# Designing a minibinder against CutA

The starting design is a 74-residue minibinder against the divalent cation tolerance protein CutA from Sphingomonadales. All structures and binding effects here are computed rather than measured, and may be mistaken.

Target sequence: MSALIWTVFRDEGQARPVVAILLHEKLVACANLSVEIQSIFLWRDNIDEQHECGVLLKTHQSLLKDAIERLESLHPYETPAILGWQCSEVGVATDAWLSELVEPGGNGG

Starting design: NPRGREMLTKKETEVVKLAAKLGGKDELTEEDRKKIIYARDELKDFRKKTKDPVYKRVFAELIEILEALLRRLN

Predicted starting complex, target first:
Amino acid sequence: MSALIWTVFRDEGQARPVVAILLHEKLVACANLSVEIQSIFLWRDNIDEQHECGVLLKTHQSLLKDAIERLESLHPYETPAILGWQCSEVGVATDAWLSELVEPGGNGG
Amino acid sequence: NPRGREMLTKKETEVVKLAAKLGGKDELTEEDRKKIIYARDELKDFRKKTKDPVYKRVFAELIEILEALLRRLN
């Protein structure tokens, strides 16, 4: 079953090296970068805003914990927002593709 | 590693994280200059030693970011 991870970075430049490492280490199969998002959040009893780069990572549920731990070790924020969840429904082709991350002989080739 | 592909060490991971953090700072201090120089020099060494072309590219991109920051400070 497939899983997703959402996180944000200051900008694309901060995100790209981290994303490249996660992909290369085969902890995730895909990253979608939303290079300019507006983040609105509560900070010290005020509503604040920042532009950030959003990243959606696609992986297999069996890798979800390891991918999050690796992302935490690489993430430049002191308290990064990192949210991961299992997909309850997945398209047939997508599920097959993401399962290649964890299949013998399918992930190195 | 028998695959011929290296995994990042703990030190390499820490330096990559530091470089990304520095690259995202809005304002840079003189203490940051020392950290930028440290991270850049470590990344140059990592790039020279690694046989992995993807890690070489990651290190090169981070070095370029840090060198741009040094130009802003002076």

The binder's first helix lays Thr13, Lys17, Ala20 and Lys21 along target residues Ser73 to Pro76. Its third helix covers target Pro17, Ile21 and His24 with Val54, Tyr55, Val58 and Leu62. Loops add further contacts, including a salt bridge from binder Asp26 to target Arg10.

Every mutation is in the binder, and each mutant is built on, and compared with, the best design so far.

## Mutant 1

Q: Would Arg5 to Ser with Val54 to His hurt predicted binding?

A: Yes, it's predicted to hurt badly. Loop residue Arg5 originally hydrogen-bonds to the backbone of target His24, while Val54 rests against that same histidine. The mutant cannot be placed reliably, so the cause is uncertain, though a larger, polar ring may fit poorly where valine sits.

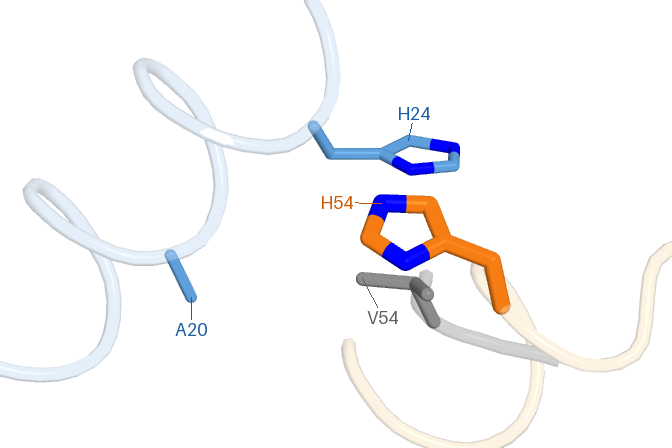
Val54 to His, overlaid on the earlier pose, with the old side chain gray, the new one orange, and target Ala20 and His24 blue. These views use one predicted model apiece and draw its polar contacts as dashes; the text follows the consensus of the predictions, so the two can differ.

## Mutant 2

Q: What is the computed effect of Leu8 to Trp with Tyr55 to His?

A: Very unfavourable: predicted binding suffers. Loop residue Leu8 and Tyr55 both cover target Ile21, and the tyrosine also hydrogen-bonds to target Glu25. No dependable pose emerges; tryptophan may crowd the patch, or histidine may lack tyrosine's reach.

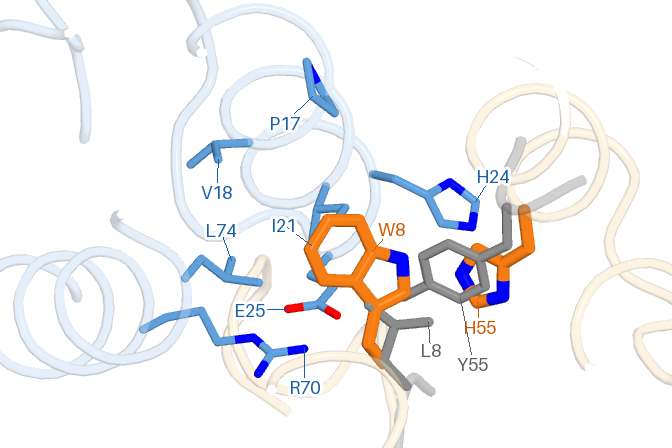
Leu8 to Trp and Tyr55 to His, overlaid on the earlier pose near target Ile21, His24 and Glu25.

## Mutant 3

Q: With Met7 to Glu and Ala20 to Trp, is modelled binding tightened or loosened?

A: Much loosened, the prediction says, and the pose is uncertain. Loop residue Met7 lies against target Glu25, which could repel a glutamate. Binder Ala20 sits by target Gln14 and Pro76, where tryptophan may be too bulky.

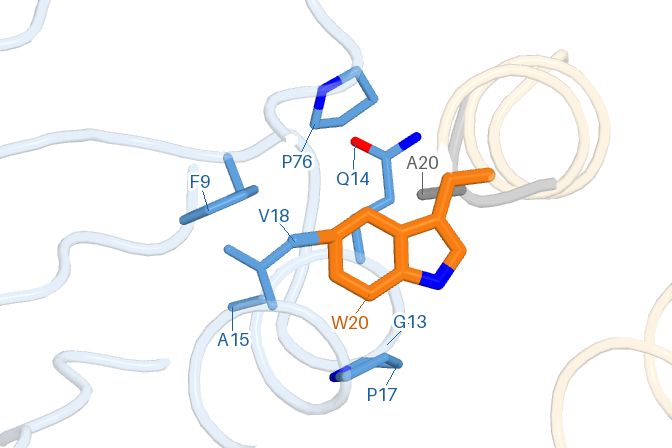
Ala20 to Trp beside target Gln14, Pro17 and Pro76.

## Mutant 4

Q: Is Thr13 to Ser with Leu62 to Ala a predicted gain in affinity?

A: No, predicted affinity falls. Serine keeps threonine's hydrogen bond to target Arg70 but loses its contact with target Ser73 and Leu74. Alanine no longer reaches target Pro17. Reduced packing at either site could explain the loss.

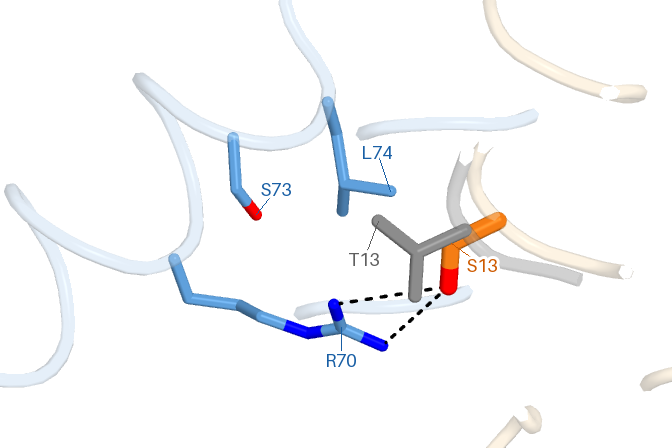
Thr13 to Ser beside target Arg70, Ser73 and Leu74.

## Mutant 5

Q: In what direction, if any, would Thr13 to Val with Lys21 to Ile move computed binding?

A: Downward, as modelled, with no trustworthy pose. Valine lacks the hydroxyl that bonds to target Arg70, and isoleucine cannot make lysine's salt bridge to target Glu78. Either loss may matter.

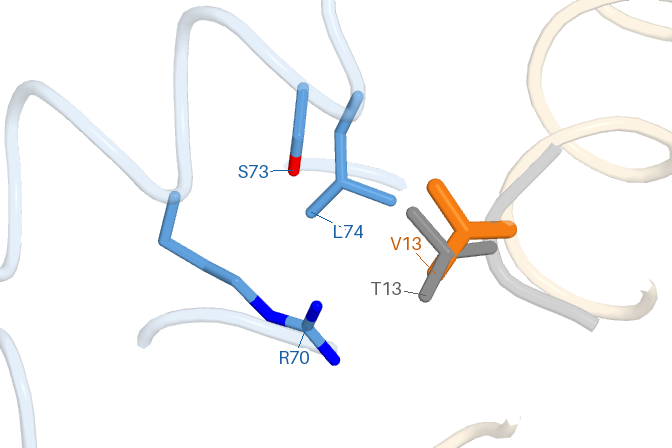
Thr13 to Val beside target Arg70, Ser73 and Leu74.

## Mutant 6

Q: Does Arg5 to Glu with Val54 to Leu weaken or strengthen the modelled association?

A: It is predicted to weaken it. Glu5 lies against target Lys26, replacing a like charge there, but gives up arginine's contacts with target His24. Leu54 touches that histidine as valine does. The better charge match is apparently not enough.

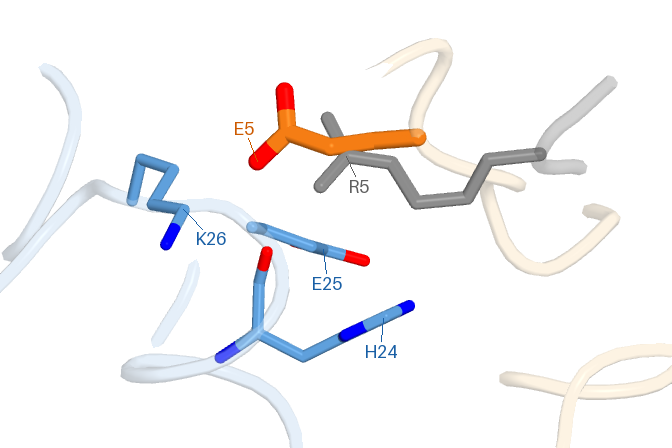
Arg5 to Glu beside target His24, Glu25 and Lys26.

## Mutant 7

Q: Would Gly24 to Ala with Tyr55 to Leu be expected to hurt how the binder sticks?

A: Yes, the predicted harm is large, and the binder finds no convincing placement. Leucine cannot make tyrosine's hydrogen bond to target Glu25. Gly24, ending the first helix, only grazes target Arg10 and Gln14, but may have little room for a methyl group.

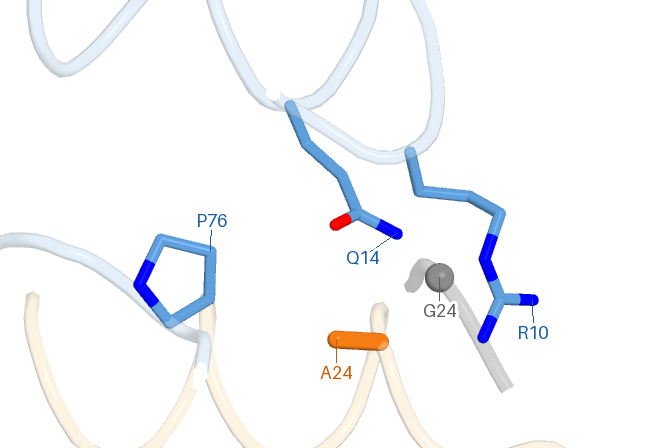
Gly24 to Ala near target Arg10, Gln14 and Pro76.

## Mutant 8

Q: How would you characterise the predicted effect of Tyr55 to Phe with Val58 to Met?

A: Strongly unfavourable for computed binding. Phenylalanine keeps the ring but drops the hydroxyl that meets target Glu25. Methionine may overfill valine's place against target Pro17 and Ile21. Without a reliable pose, both explanations are tentative.

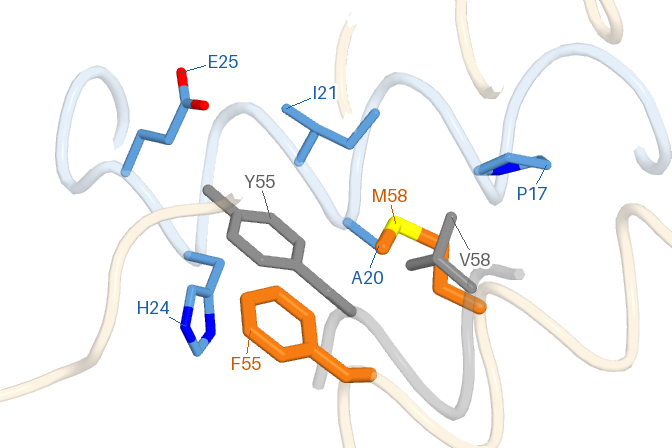
Tyr55 to Phe and Val58 to Met near target Pro17, Ile21, His24 and Glu25.

## Mutant 9

Q: Do Thr13 to Trp and Tyr55 to Ser tighten or loosen predicted binding?

A: They are expected to loosen it greatly. The pose is unresolved, but serine probably leaves target Ile21 and His24 less covered, while tryptophan may crowd target Ser73 and Leu74.

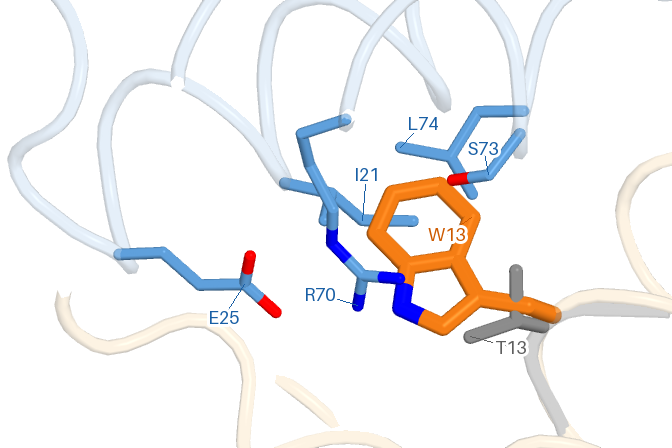
Thr13 to Trp, overlaid on the earlier pose near target Arg70, Ser73 and Leu74.

## Mutant 10

Q: Is Thr13 to Gln with Lys17 to Gln expected to gain affinity?

A: No, predicted affinity is about unchanged. Gln13 merely brushes target Arg70, and Gln17 meets target Ser73 instead of Leu74 and His75. The binder shifts, and its Arg5 loses the hydrogen bond to target His24. The contacts do not explain why this costs so little. The starting design remains the best design so far.

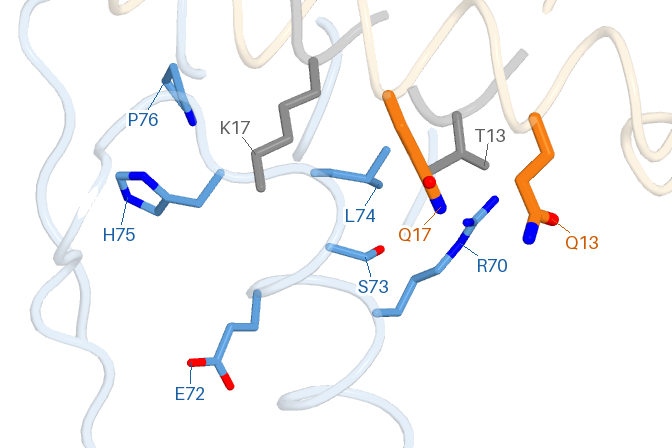
Thr13 to Gln and Lys17 to Gln near target Arg70, Ser73, Leu74 and His75.

## Mutant 11

Q: Which way, if any, would Val16 to Leu with Lys17 to Gly move predicted binding?

A: Sharply downward, as computed, leaving no credible pose. Glycine removes the side chain lying on target Leu74 and His75 and may destabilise the first helix. Neighbouring Val16 only skims target Ile21 and Leu74, and whether leucine fits there is unclear.

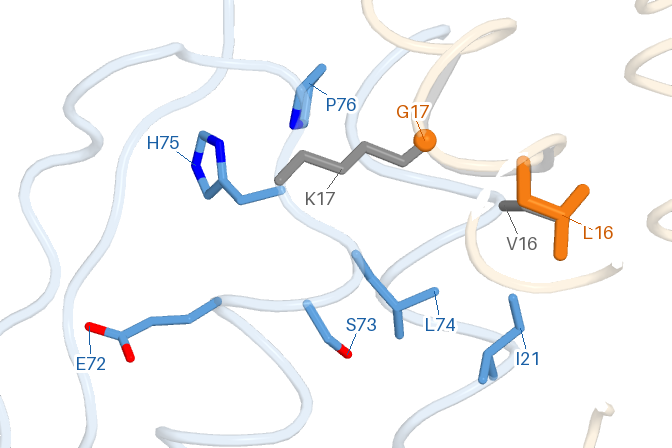
Val16 to Leu and Lys17 to Gly, overlaid on the earlier pose near target Ile21, Leu74 and His75.

## Mutant 12

Q: Does Lys17 to Arg with Ala20 to Leu weaken or strengthen the modelled association?

A: It is predicted to strengthen it greatly. Arg17 keeps lysine's contact with target Leu74 and His75 and adds hydrogen bonds to the backbone of target His75 and Tyr77. Arginine's broad tip is well suited to bonding with backbone carbonyls.

Leu20 retains the backbone hydrogen bond to target Gln14 and the contact with target Pro76, and now also presses against target Gln14 and Pro17. It probably fills space that alanine leaves empty. Binder Arg5 loses its bond to target His24, but also its closeness to the like charge of target Lys26. Either mutation could drive the gain, and both are carried forward.

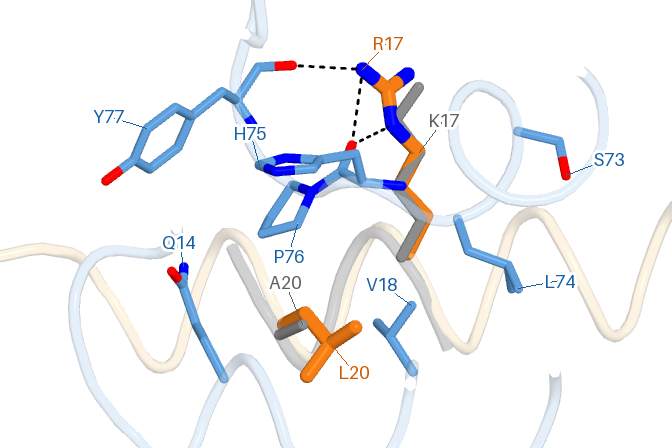
Lys17 to Arg and Ala20 to Leu near target Gln14, His75, Pro76 and Tyr77.

## Mutant 13

Q: Would Asp52 to Thr with Glu61 to Tyr hurt predicted binding?

A: No, it's actually predicted to help. On the third helix, Glu61 has no lasting target contact, whereas Tyr61 lies over target Gly13 and Pro17 and hydrogen-bonds to that glycine's backbone. Aromatic rings often sit well on glycine and proline, which may explain the gain.

In the loop, Thr52 still touches target His24 but loses aspartate's hydrogen bond, and binder Glu6 now bonds to that histidine. Binder Val54 gains contact with target Ala20, and binder Val58 meets target Pro17 as Leu20 leaves it. Both mutations join the best design so far, their separate contributions unknown.

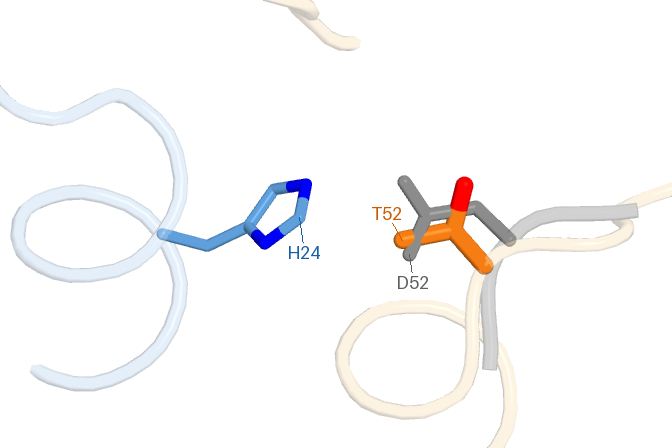
Asp52 to Thr beside target His24.

## Mutant 14

Q: What is the computed effect of Tyr55 to Asn with Tyr61 to His?

A: Very unfavourable: predicted binding suffers. Asn55 loses target Ile21 and Glu25 and scarcely reaches target His24. His61 keeps target Pro17 but loses target Gly13. Although binder Leu20 regains that proline, the shorter side chains seem unable to combine packing and hydrogen bonding as the tyrosines do.

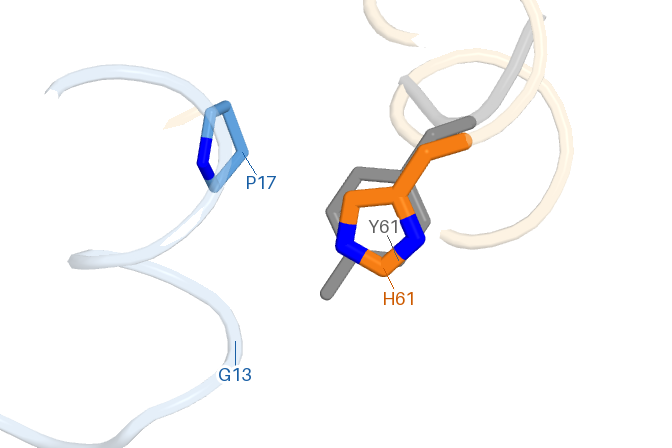
Tyr61 to His beside target Gly13 and Pro17.

## Mutant 15

Q: With Met7 to Gly and Arg17 to Pro, is modelled binding tightened or loosened?

A: Far looser, by prediction. Glycine gives up most of methionine's contact with target Glu25 and Arg70. The new proline touches only target Leu74, forfeits arginine's hydrogen bonds and may distort the helix. Binder Glu6 and Thr13 also lose their holds on target His24 and Leu74, respectively.

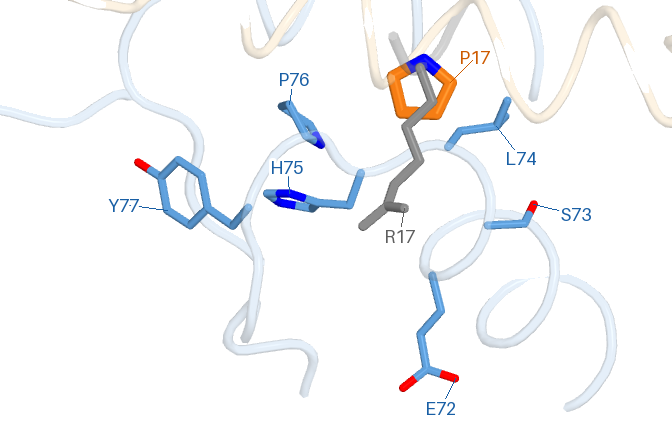
Arg17 to Pro near target Leu74, His75 and Tyr77.

## Mutant 16

Q: Is Leu8 to Arg with Lys25 to Gln a predicted gain in affinity?

A: No, predicted affinity drops steeply, with no reliable placement. Leu8 covers target Ile21 and bonds through its backbone to target Glu25, whereas loop residue Lys25 only grazes target Arg10. Putting a charge on that nonpolar patch is the likelier cause, though unproven.

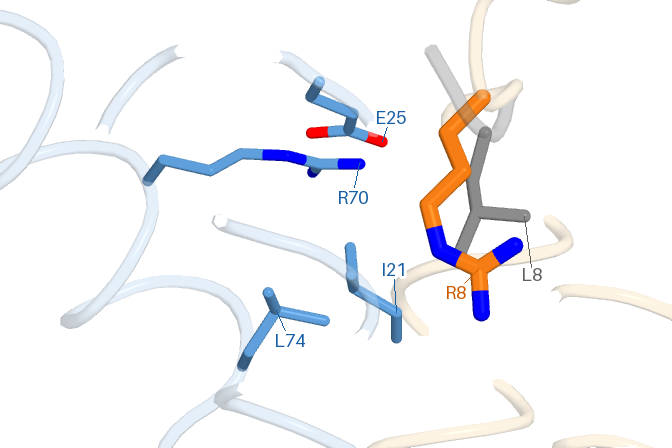
Leu8 to Arg, overlaid on the earlier pose near target Ile21, Glu25, Arg70 and Leu74.

## The final design

Mutant 13 is the best overall and is predicted to bind far better than the start, through a confidently modelled interface. It carries Lys17 to Arg, Ala20 to Leu, Asp52 to Thr and Glu61 to Tyr.

Final sequence: NPRGREMLTKKETEVVRLALKLGGKDELTEEDRKKIIYARDELKDFRKKTKTPVYKRVFAYLIEILEALLRRLN

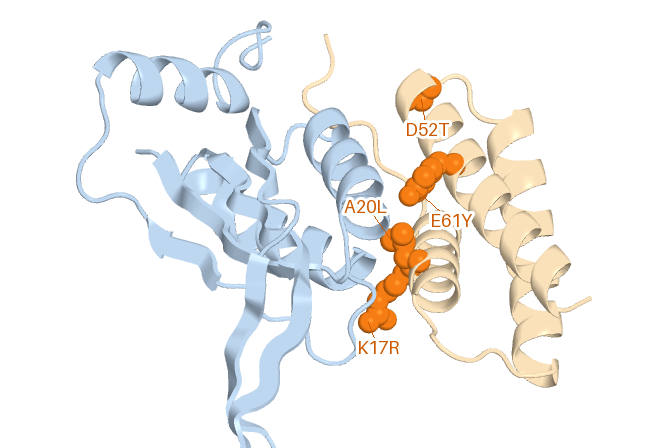
The final complex, with the target pale blue, the binder pale orange and the changed side chains as orange spheres.

## What CutA wants from a binder

Because the mutations come in pairs, preferences at single positions are inferences. On the first helix, the predictions favour arginine at 17 to bond with the backbone of target His75 and Tyr77, and a medium-sized nonpolar residue at 20 between target Gln14 and Pro76. On the third helix, they favour tyrosines that both pack and hydrogen-bond: Tyr55 at target Ile21, His24 and Glu25, and Tyr61 at target Gly13 and Pro17. Every mutant replacing Tyr55 fares far worse.

Around these, the favoured binder keeps nonpolar Met7, Leu8, Val54, Val58 and Leu62, along with salt bridges from Lys21 and Asp26 to target Glu78 and Arg10. Its Thr13 bonds to target Arg70, though glutamine is tolerated there alongside Gln17.

The predictions argue against tryptophan at binder positions 8, 13 or 20, larger residues at 54 or 58, charges at 7 or 8, glycine or proline at 17, and shortening either tyrosine.